Researcher: The target is CutA, a periplasmic divalent cation tolerance protein from Sphingomonadales, and the binder is a 74-residue minibinder.

Target sequence: MGRTCAGTARVSDNGAALIWCPFPDVESAKAAAQVLLEERLVACANIAPAMTSVFRYKDKVQSATEAGALFKTTGALLDAAIERLAALHPYDTPAISGWHADSAPQTTVGWLHDETVGGD

Starting binder: NKERRKLKAAIRAYRRYVAVRSKQERRYYKMKRKAGKSKKAQKALAEEKAVLRRMGRVMSDMAEDILRRRRQLQ

Predicted starting complex, target first:
Amino acid sequence: MGRTCAGTARVSDNGAALIWCPFPDVESAKAAAQVLLEERLVACANIAPAMTSVFRYKDKVQSATEAGALFKTTGALLDAAIERLAALHPYDTPAISGWHADSAPQTTVGWLHDETVGGD
Amino acid sequence: NKERRKLKAAIRAYRRYVAVRSKQERRYYKMKRKAGKSKKAQKALAEEKAVLRRMGRVMSDMAEDILRRRRQLQ
């Protein structure tokens, strides 16, 4: 994988990428995952069924129980998968975070490409 | 090589089409939440849902073409 200074090609486009997003419940996370997998924009989703979300709303710290989903895809598909997830998500402004993995085994990267429309 | 450039272009086209469908899908669900039971409102929902189904079939065909192109390069 080539890497150079500012203004260079993205080194992780051929590598792994991850997306984290909370959901109101497991069933909504499964529904979004089903669509993303069927459309071959992600290779899998790991769903944590219960987590405590803590946040500030109108100057008060509040909490709720949510599900968390970790989606795995290729670097080339990261932005497209995020955009699609935002459209599928039951919240109007879901807290979606995505990032390129700094490294992953070649077998993992190969599997991500095999299960998606891939990229370069 | 020429075939790898065609594959990359197909993937980019797929990504753009996904974006277009996502906008259409958001519009449909907004309409559905606000729709009354009138014949006019229900007809509009059905027409929009038919568009989404057609777009889904196009996306499936595009994804299958991408997978086929990738296999041919192996």
């Amino acid at each position: 994988m080539g890497r150079t200074c500012a203004g260079t090609a993205r080194v992780s486009d051929n590598g792994a990428a991850l997306i984290w997003c909370p959901f109101p419940d497991v069933e909504s996370a499964k529904a979004a995952a089903q669509v993303l997998l069927e459309e071959r924009l992600v290779a899998c989703a790991n769903i944590a069924p219960a987590m405590t979300s803590v946040f500030r709303y109108k100057d008060k710290v509040q909490s709720a129980t949510e599900a968390g989903a970790l989606f795995k895809t290729t670097g080339a598909l990261l932005d497209a998968a995020i955009e699609r997830l935002a459209a599928l998500h039951p919240y109007d402004t879901p807290a979606i975070s995505g990032w390129h993995a700094d490294s992953a085994p070649q077998t993992t990267v190969g599997w991500l490409h095999d299960e998606t429309v891939g990229g370069d | 090589n020429k075939e790898r450039r065609k594959l990359k272009a197909a993937i980019r086209a797929y990504r753009r089409y996904v974006a277009v469908r996502s906008k259409q899908e958001r519009r449909y669900y907004k309409m559905k939440r606000k729709a009354g039971k009138s014949k006019k409102a229900q007809k509009a929902l059905a027409e929009e849902k038919a568009v989404l189904r057609r777009m889904g079939r196009v996306m499936s065909d595009m994804a299958e073409d991408i997978l086929r192109r990738r296999r041919q390069l192996q």

Where does it sit?

Modeller: Its two helices lie against a site made of target helices and loops, around E38 to L41, L77 to L88 and H113 to D120. Every structure and binding effect I describe is computed, not measured. Changes are always in the binder, and each trial is compared with the parent, the best design so far.

Researcher: Which way does L67P, in helix 2, move binding?

Modeller: Down, in the prediction. L67 rests against target R40, and the proline variant has no reliable pose. Proline lacks a backbone NH, so it may disturb the helix as well as shorten the side chain.

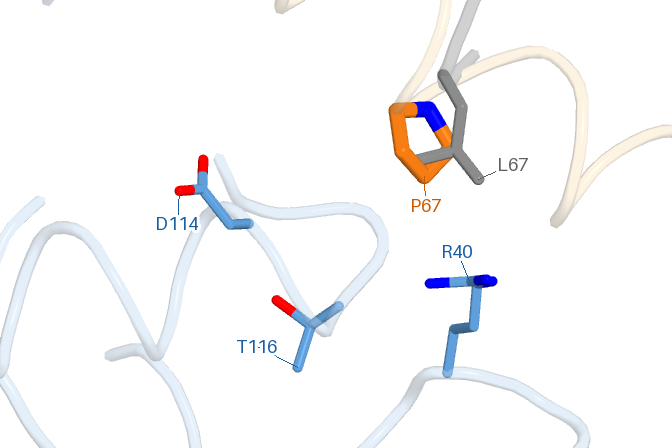
L67P near target R40, D114 and T116, with the old side chain gray, the new one orange and target residues blue. Each close-up shows one of several predicted models, with close polar atoms joined by dashes; a bond that most other predictions lack is treated as absent in the text.

Researcher: Is L67V harmful or helpful?

Modeller: Predicted to be harmful, again with an uncertain placement. Valine is still hydrophobic, but it is shorter and less suited to helices, and may not reach target R40 as leucine does.

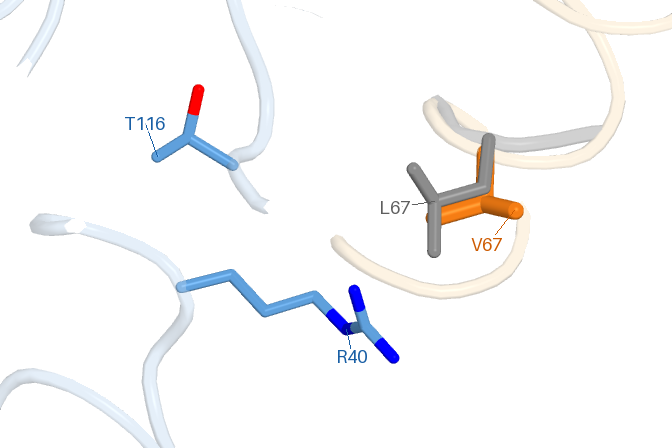
L67V laid onto the parent's pose, near target R40 and T116.

Researcher: Does binding go down with S22E, in helix 1?

Modeller: Yes, modelled binding falls. S22 hydrogen-bonds to target R84. Glutamate could in principle pair with that arginine, but no trustworthy pose emerges. Perhaps it is too large, or too near target E83.

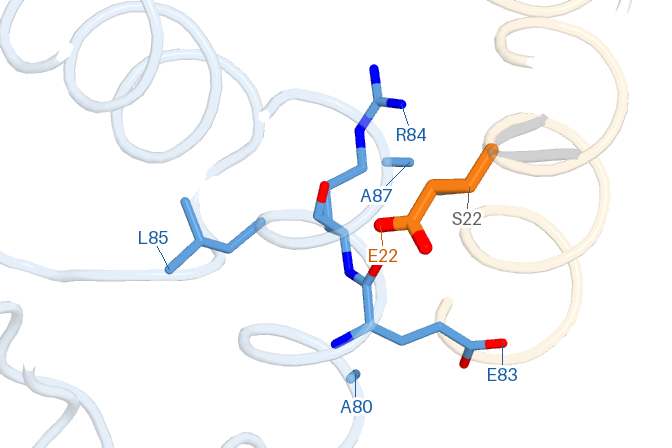
S22E laid onto the parent's pose, near target E83, R84 and A87.

Researcher: Would I66L be worth keeping?

Modeller: No, predicted binding declines. I66, in helix 2, sits against target V117, and with leucine the docking becomes doubtful. The two differ only in branching, so shape probably matters at this hydrophobic contact.

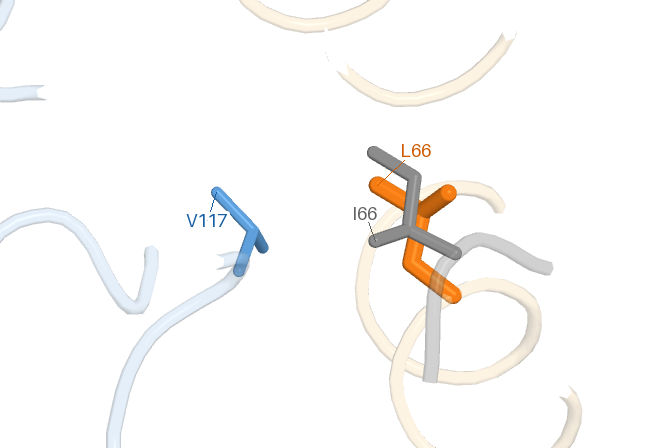
I66L beside target V117.

Researcher: Is Y14A+L67W a gain or a loss?

Modeller: A large predicted loss, with no settled pose. Y14, in helix 1, hydrogen-bonds to the backbone of target E39 and lies against L41 and V117. Alanine offers neither the hydroxyl nor the ring, while tryptophan adds bulk where L67 meets target R40. Either could be responsible.

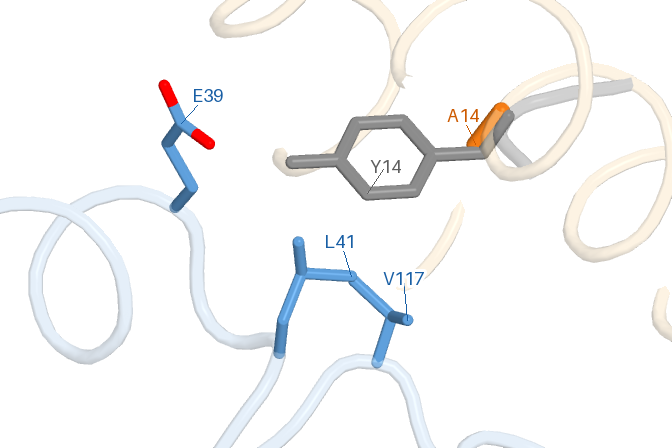
Y14A laid onto the parent's pose, near target E39, L41 and V117.

Researcher: Does binding rise after R21K+R70W?

Modeller: No, it is predicted to fall sharply, and the binder cannot be placed with confidence. R21, in helix 1, forms a salt bridge with target E39. R70, in helix 2, hydrogen-bonds to the target backbone at H113, T116 and V117. Lysine keeps the charge, whereas tryptophan loses most of arginine's hydrogen-bond donors, but this trial cannot separate them.

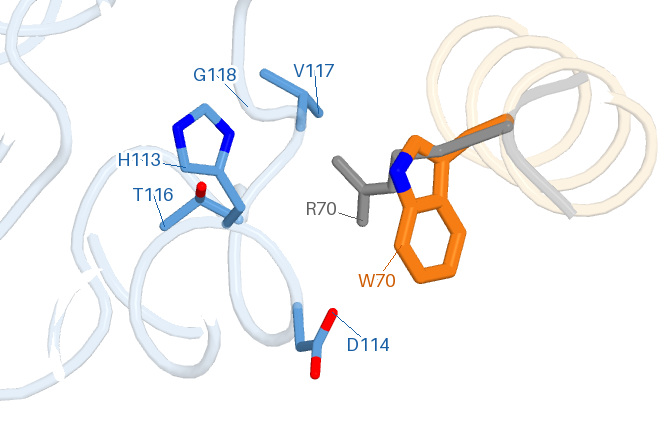
R70W laid onto the parent's pose, near target H113, T116 and V117.

Researcher: In which direction does E25R take binding?

Modeller: Steeply downward in the model, leaving no dependable pose. E25, in helix 1, forms a salt bridge with target R84. Reversing its charge presumably turns attraction into repulsion.

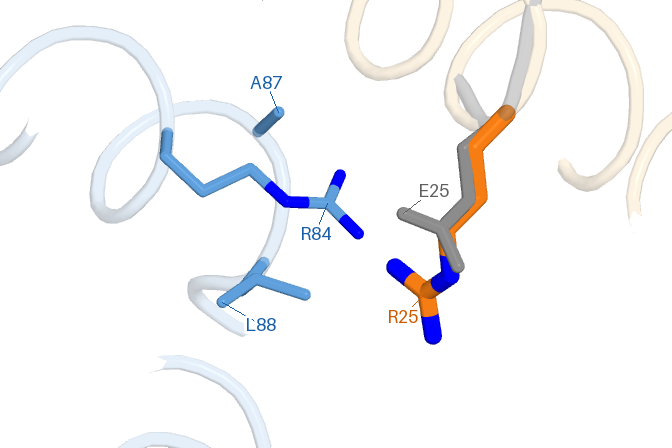
E25R laid onto the parent's pose, near target R84, A87 and L88.

Researcher: Does A19E+E25N help or harm the complex?

Modeller: It is expected to harm it, and the pose is unresolved. A19, in helix 1, only grazes target E83, so glutamate could bring like charges together. Asparagine at 25 lacks the charge that pairs with target R84. Both explanations are plausible.

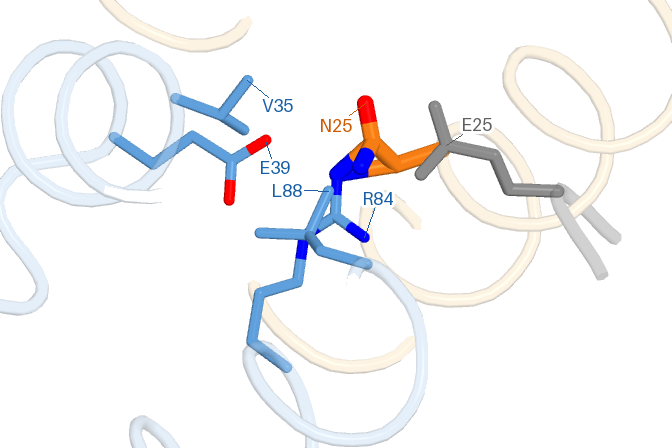
E25N near target E39, R84 and L88.

Researcher: Does V18A+L67R lower binding?

Modeller: Yes, according to the prediction, which finds no convincing arrangement. V18, in helix 1, nestles against target L41 and R84, and alanine would fill less of that space. Arginine at 67 would put a positive charge by target R40. I cannot divide the blame.

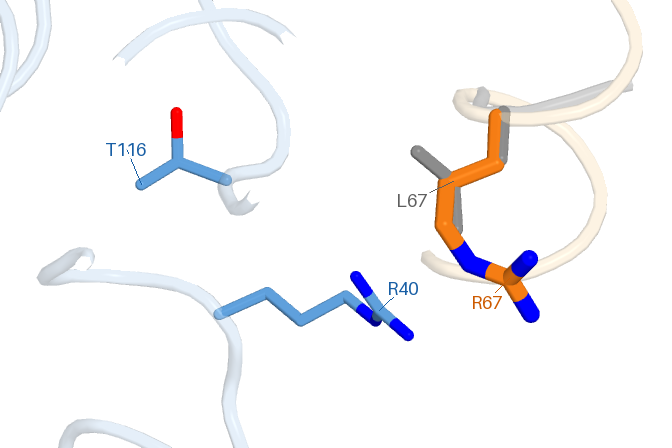
L67R laid onto the parent's pose, near target R40 and T116.

Researcher: Is R70Q worth adopting?

Modeller: No, computed binding weakens and the placement becomes unreliable. Glutamine can donate hydrogen bonds, but it is shorter and neutral, and probably cannot span the target backbone at H113, T116 and V117 as arginine does.

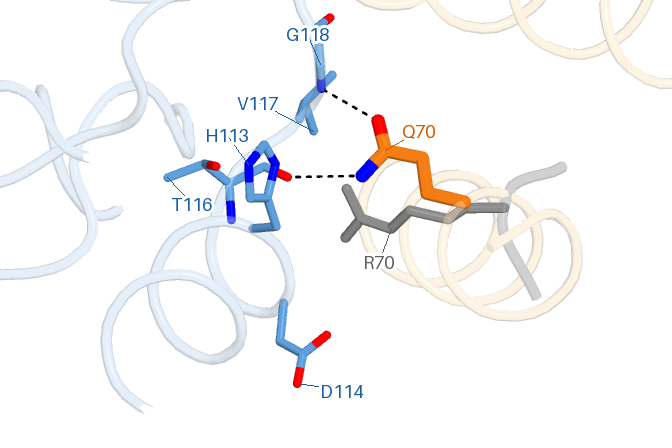
R70Q near target H113, T116 and V117.

Researcher: Would R21K alone be a gain or a loss?

Modeller: A predicted gain, and it becomes the parent. Lysine keeps the salt bridge with target E39 and remains close to the like-charged R84, so the contacts do not explain the improvement. It does suggest that R70W drove the loss when the two were combined.

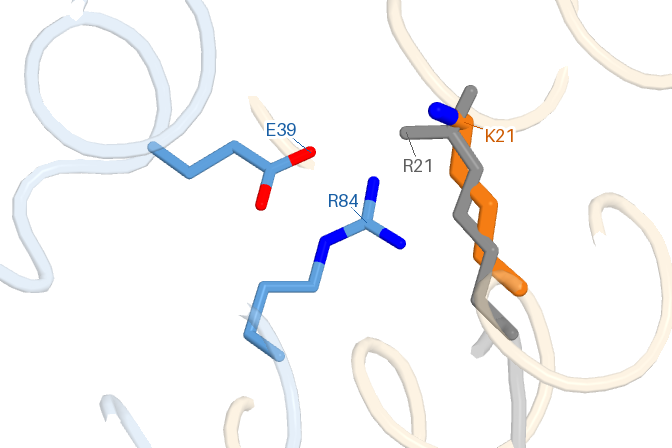
R21K near target E39 and R84.

Researcher: Does E25D raise binding?

Modeller: No, predicted binding stays about level, so the parent keeps E25. Aspartate preserves the salt bridge with target R84. Elsewhere, binder A63 gains a contact with target R40 and binder E64 a salt bridge to it, without a clear benefit. Charge seems to matter more than length at 25.

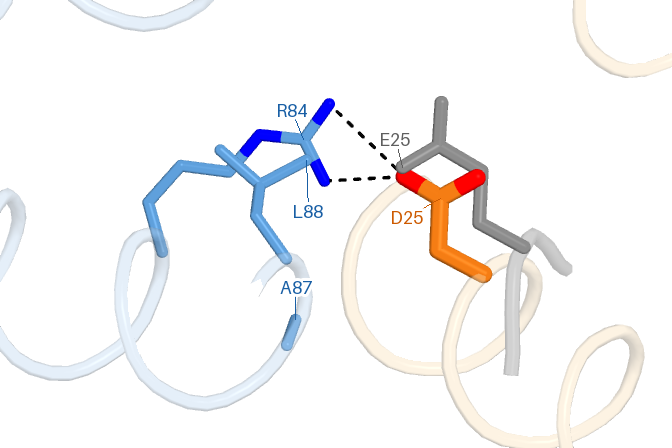
E25D near target R84, A87 and L88.

Researcher: Which way does binding go with M59R?

Modeller: Upward in the prediction, making this the new parent. M59, in helix 2, leans on target E39. Arginine retains that contact and adds a salt bridge with target E38, so a long, positive side chain seems to suit this acidic pair. Binder S22 also settles against target R84, though binder E25 comes near the like-charged E39.

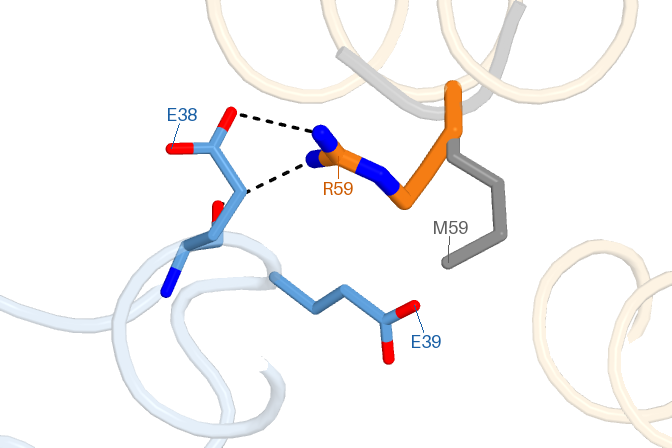
M59R beside target E38 and E39.

Researcher: Is R26A helpful or harmful?

Modeller: Harmful, as modelled. In the parent, R26 of helix 1 only brushes target A87, and alanine makes no lasting contact. So light a touch hardly explains the loss; arginine's charge or its role within the binder may contribute.

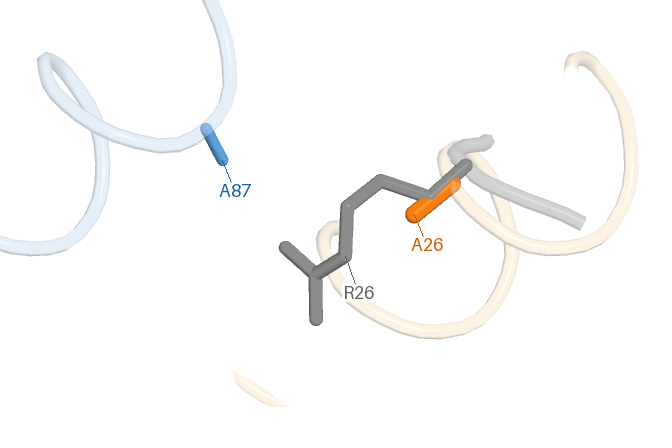
R26A near target A87.

Researcher: Does binding drop with R59N?

Modeller: Yes, a large drop is predicted, with no credible pose. Short, neutral asparagine cannot form the salt bridge with target E38 and probably offers less surface to E39.

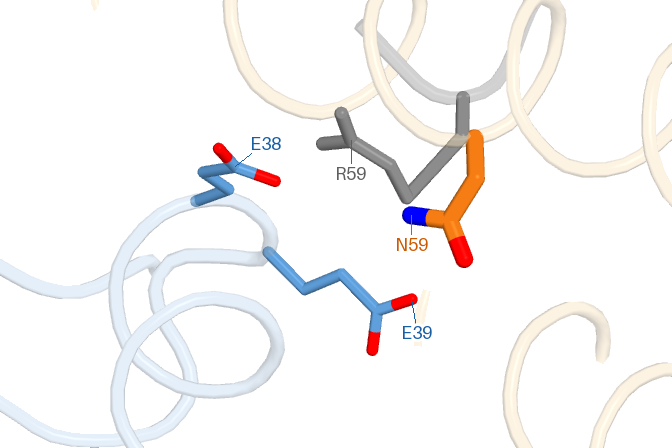
R59N near target E38 and E39.

Researcher: Would R59Y be one to keep?

Modeller: No, expected binding declines steeply, and the docking is again uncertain. Tyrosine has size but no positive charge for target E38, and its rigid ring may fit poorly where a flexible chain lies against E39.

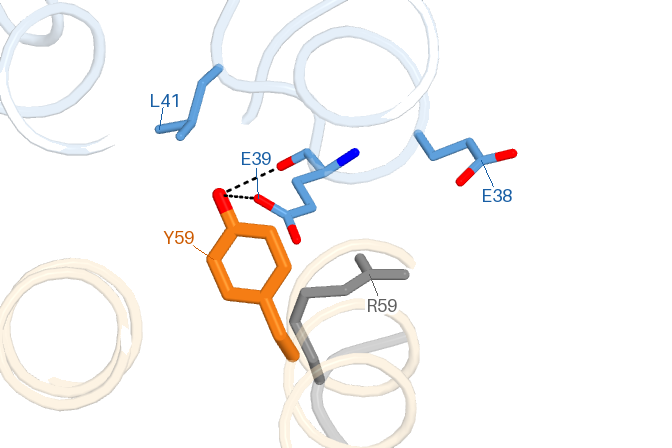
R59Y near target E38, E39 and L41.

Researcher: And R59P, gain or loss?

Modeller: A predicted loss, though smaller than the previous two. Proline still touches target E39 but gives up the E38 salt bridge. Binder S60 gains a hydrogen bond to the backbone of target E38, and binder Y14 and A63 gain contacts with target L41 and R40, respectively. Binder S22 loses its packing against target R84, and binder E25 no longer sits close to target E39. The new contacts may partly cushion the loss.

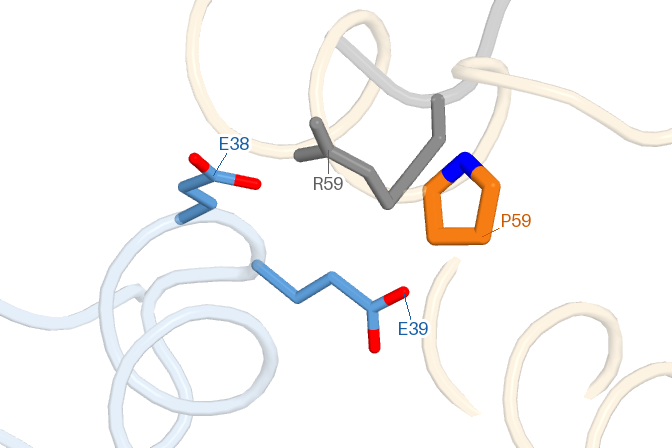
R59P near target E38 and E39.

Researcher: Does binding rise with R15T+K21R?

Modeller: Yes, predicted binding rises, and both changes enter the parent. R15, in helix 1, hydrogen-bonds to the backbone of target A76 and contacts L77 and A80; threonine keeps only the A80 contact. Position 21 returns to arginine, still paired with target E39 and near R84. Binder E25 is no longer close to target E39, which may ease repulsion, but binder R59 loses its bridge to target E38.

Since lysine is favored at 21 in the earlier comparison, it is tempting to credit threonine. The background differs, however, and neither change is isolated here.

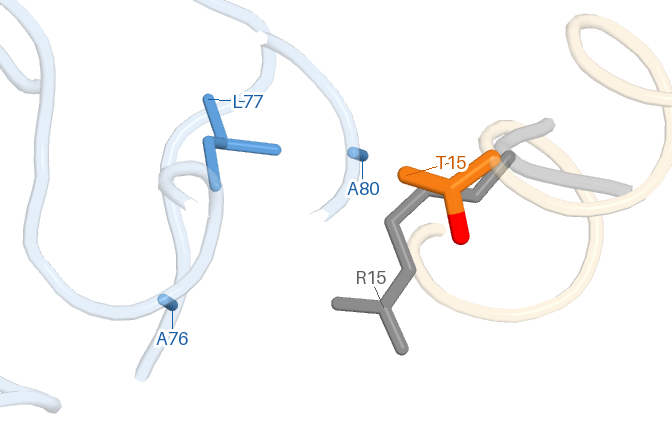
R15T near target A76, L77 and A80.

Researcher: In which direction does R21D shift binding?

Modeller: Far downward, by the prediction. The salt bridge with target E39 gives way to two neighboring negative charges, which probably drives the loss. Binder S22 also loses its packing against target R84. New salt bridges, from binder R59 to target E39 and binder R70 to target D114, do not compensate.

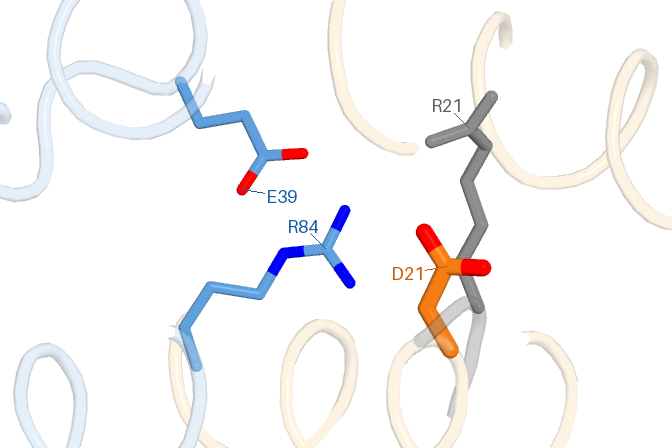
R21D near target E39 and R84.

Researcher: Which design is best overall?

Modeller: The current parent, which differs from the start by R15T+M59R. It is predicted to bind far better than the start, with a confidently modelled interface.

Final binder: NKERRKLKAAIRAYTRYVAVRSKQERRYYKMKRKAGKSKKAQKALAEEKAVLRRMGRVRSDMAEDILRRRRQLQ

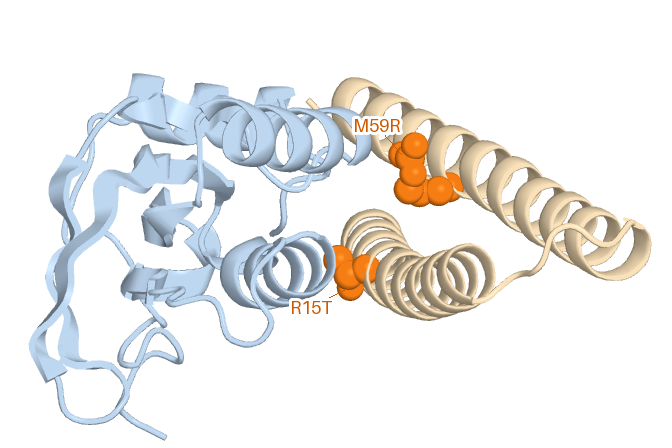
The final complex, with the target pale blue, the binder pale orange and side chains that differ from the start as orange spheres.

Researcher: So what does this target want from a binder?

Modeller: The predictions favor matched charges on helix 1: arginine or lysine at 21 for target E39, and glutamate or aspartate at 25 for target R84. Small S22 hydrogen-bonds to that same arginine, and R26 is preferred to alanine. Binder Y14, T15 and V18 meet target E39 and V117, A80, and R84, respectively, although their contributions are not tested singly.

On helix 2, they favor arginine at 59 against target E39, even though its E38 bridge is absent from the final model. They also favor isoleucine at 66 against target V117, leucine at 67 against target R40, and arginine at 70 for hydrogen bonds to the target backbone at H113 and T116.

They argue against reversing the charge at 21 or 25, glutamate at 22, proline at 59 or 67, asparagine or tyrosine at 59, and replacing R70 with glutamine or tryptophan. Even mild hydrophobic swaps at 66 and 67 are predicted to weaken binding.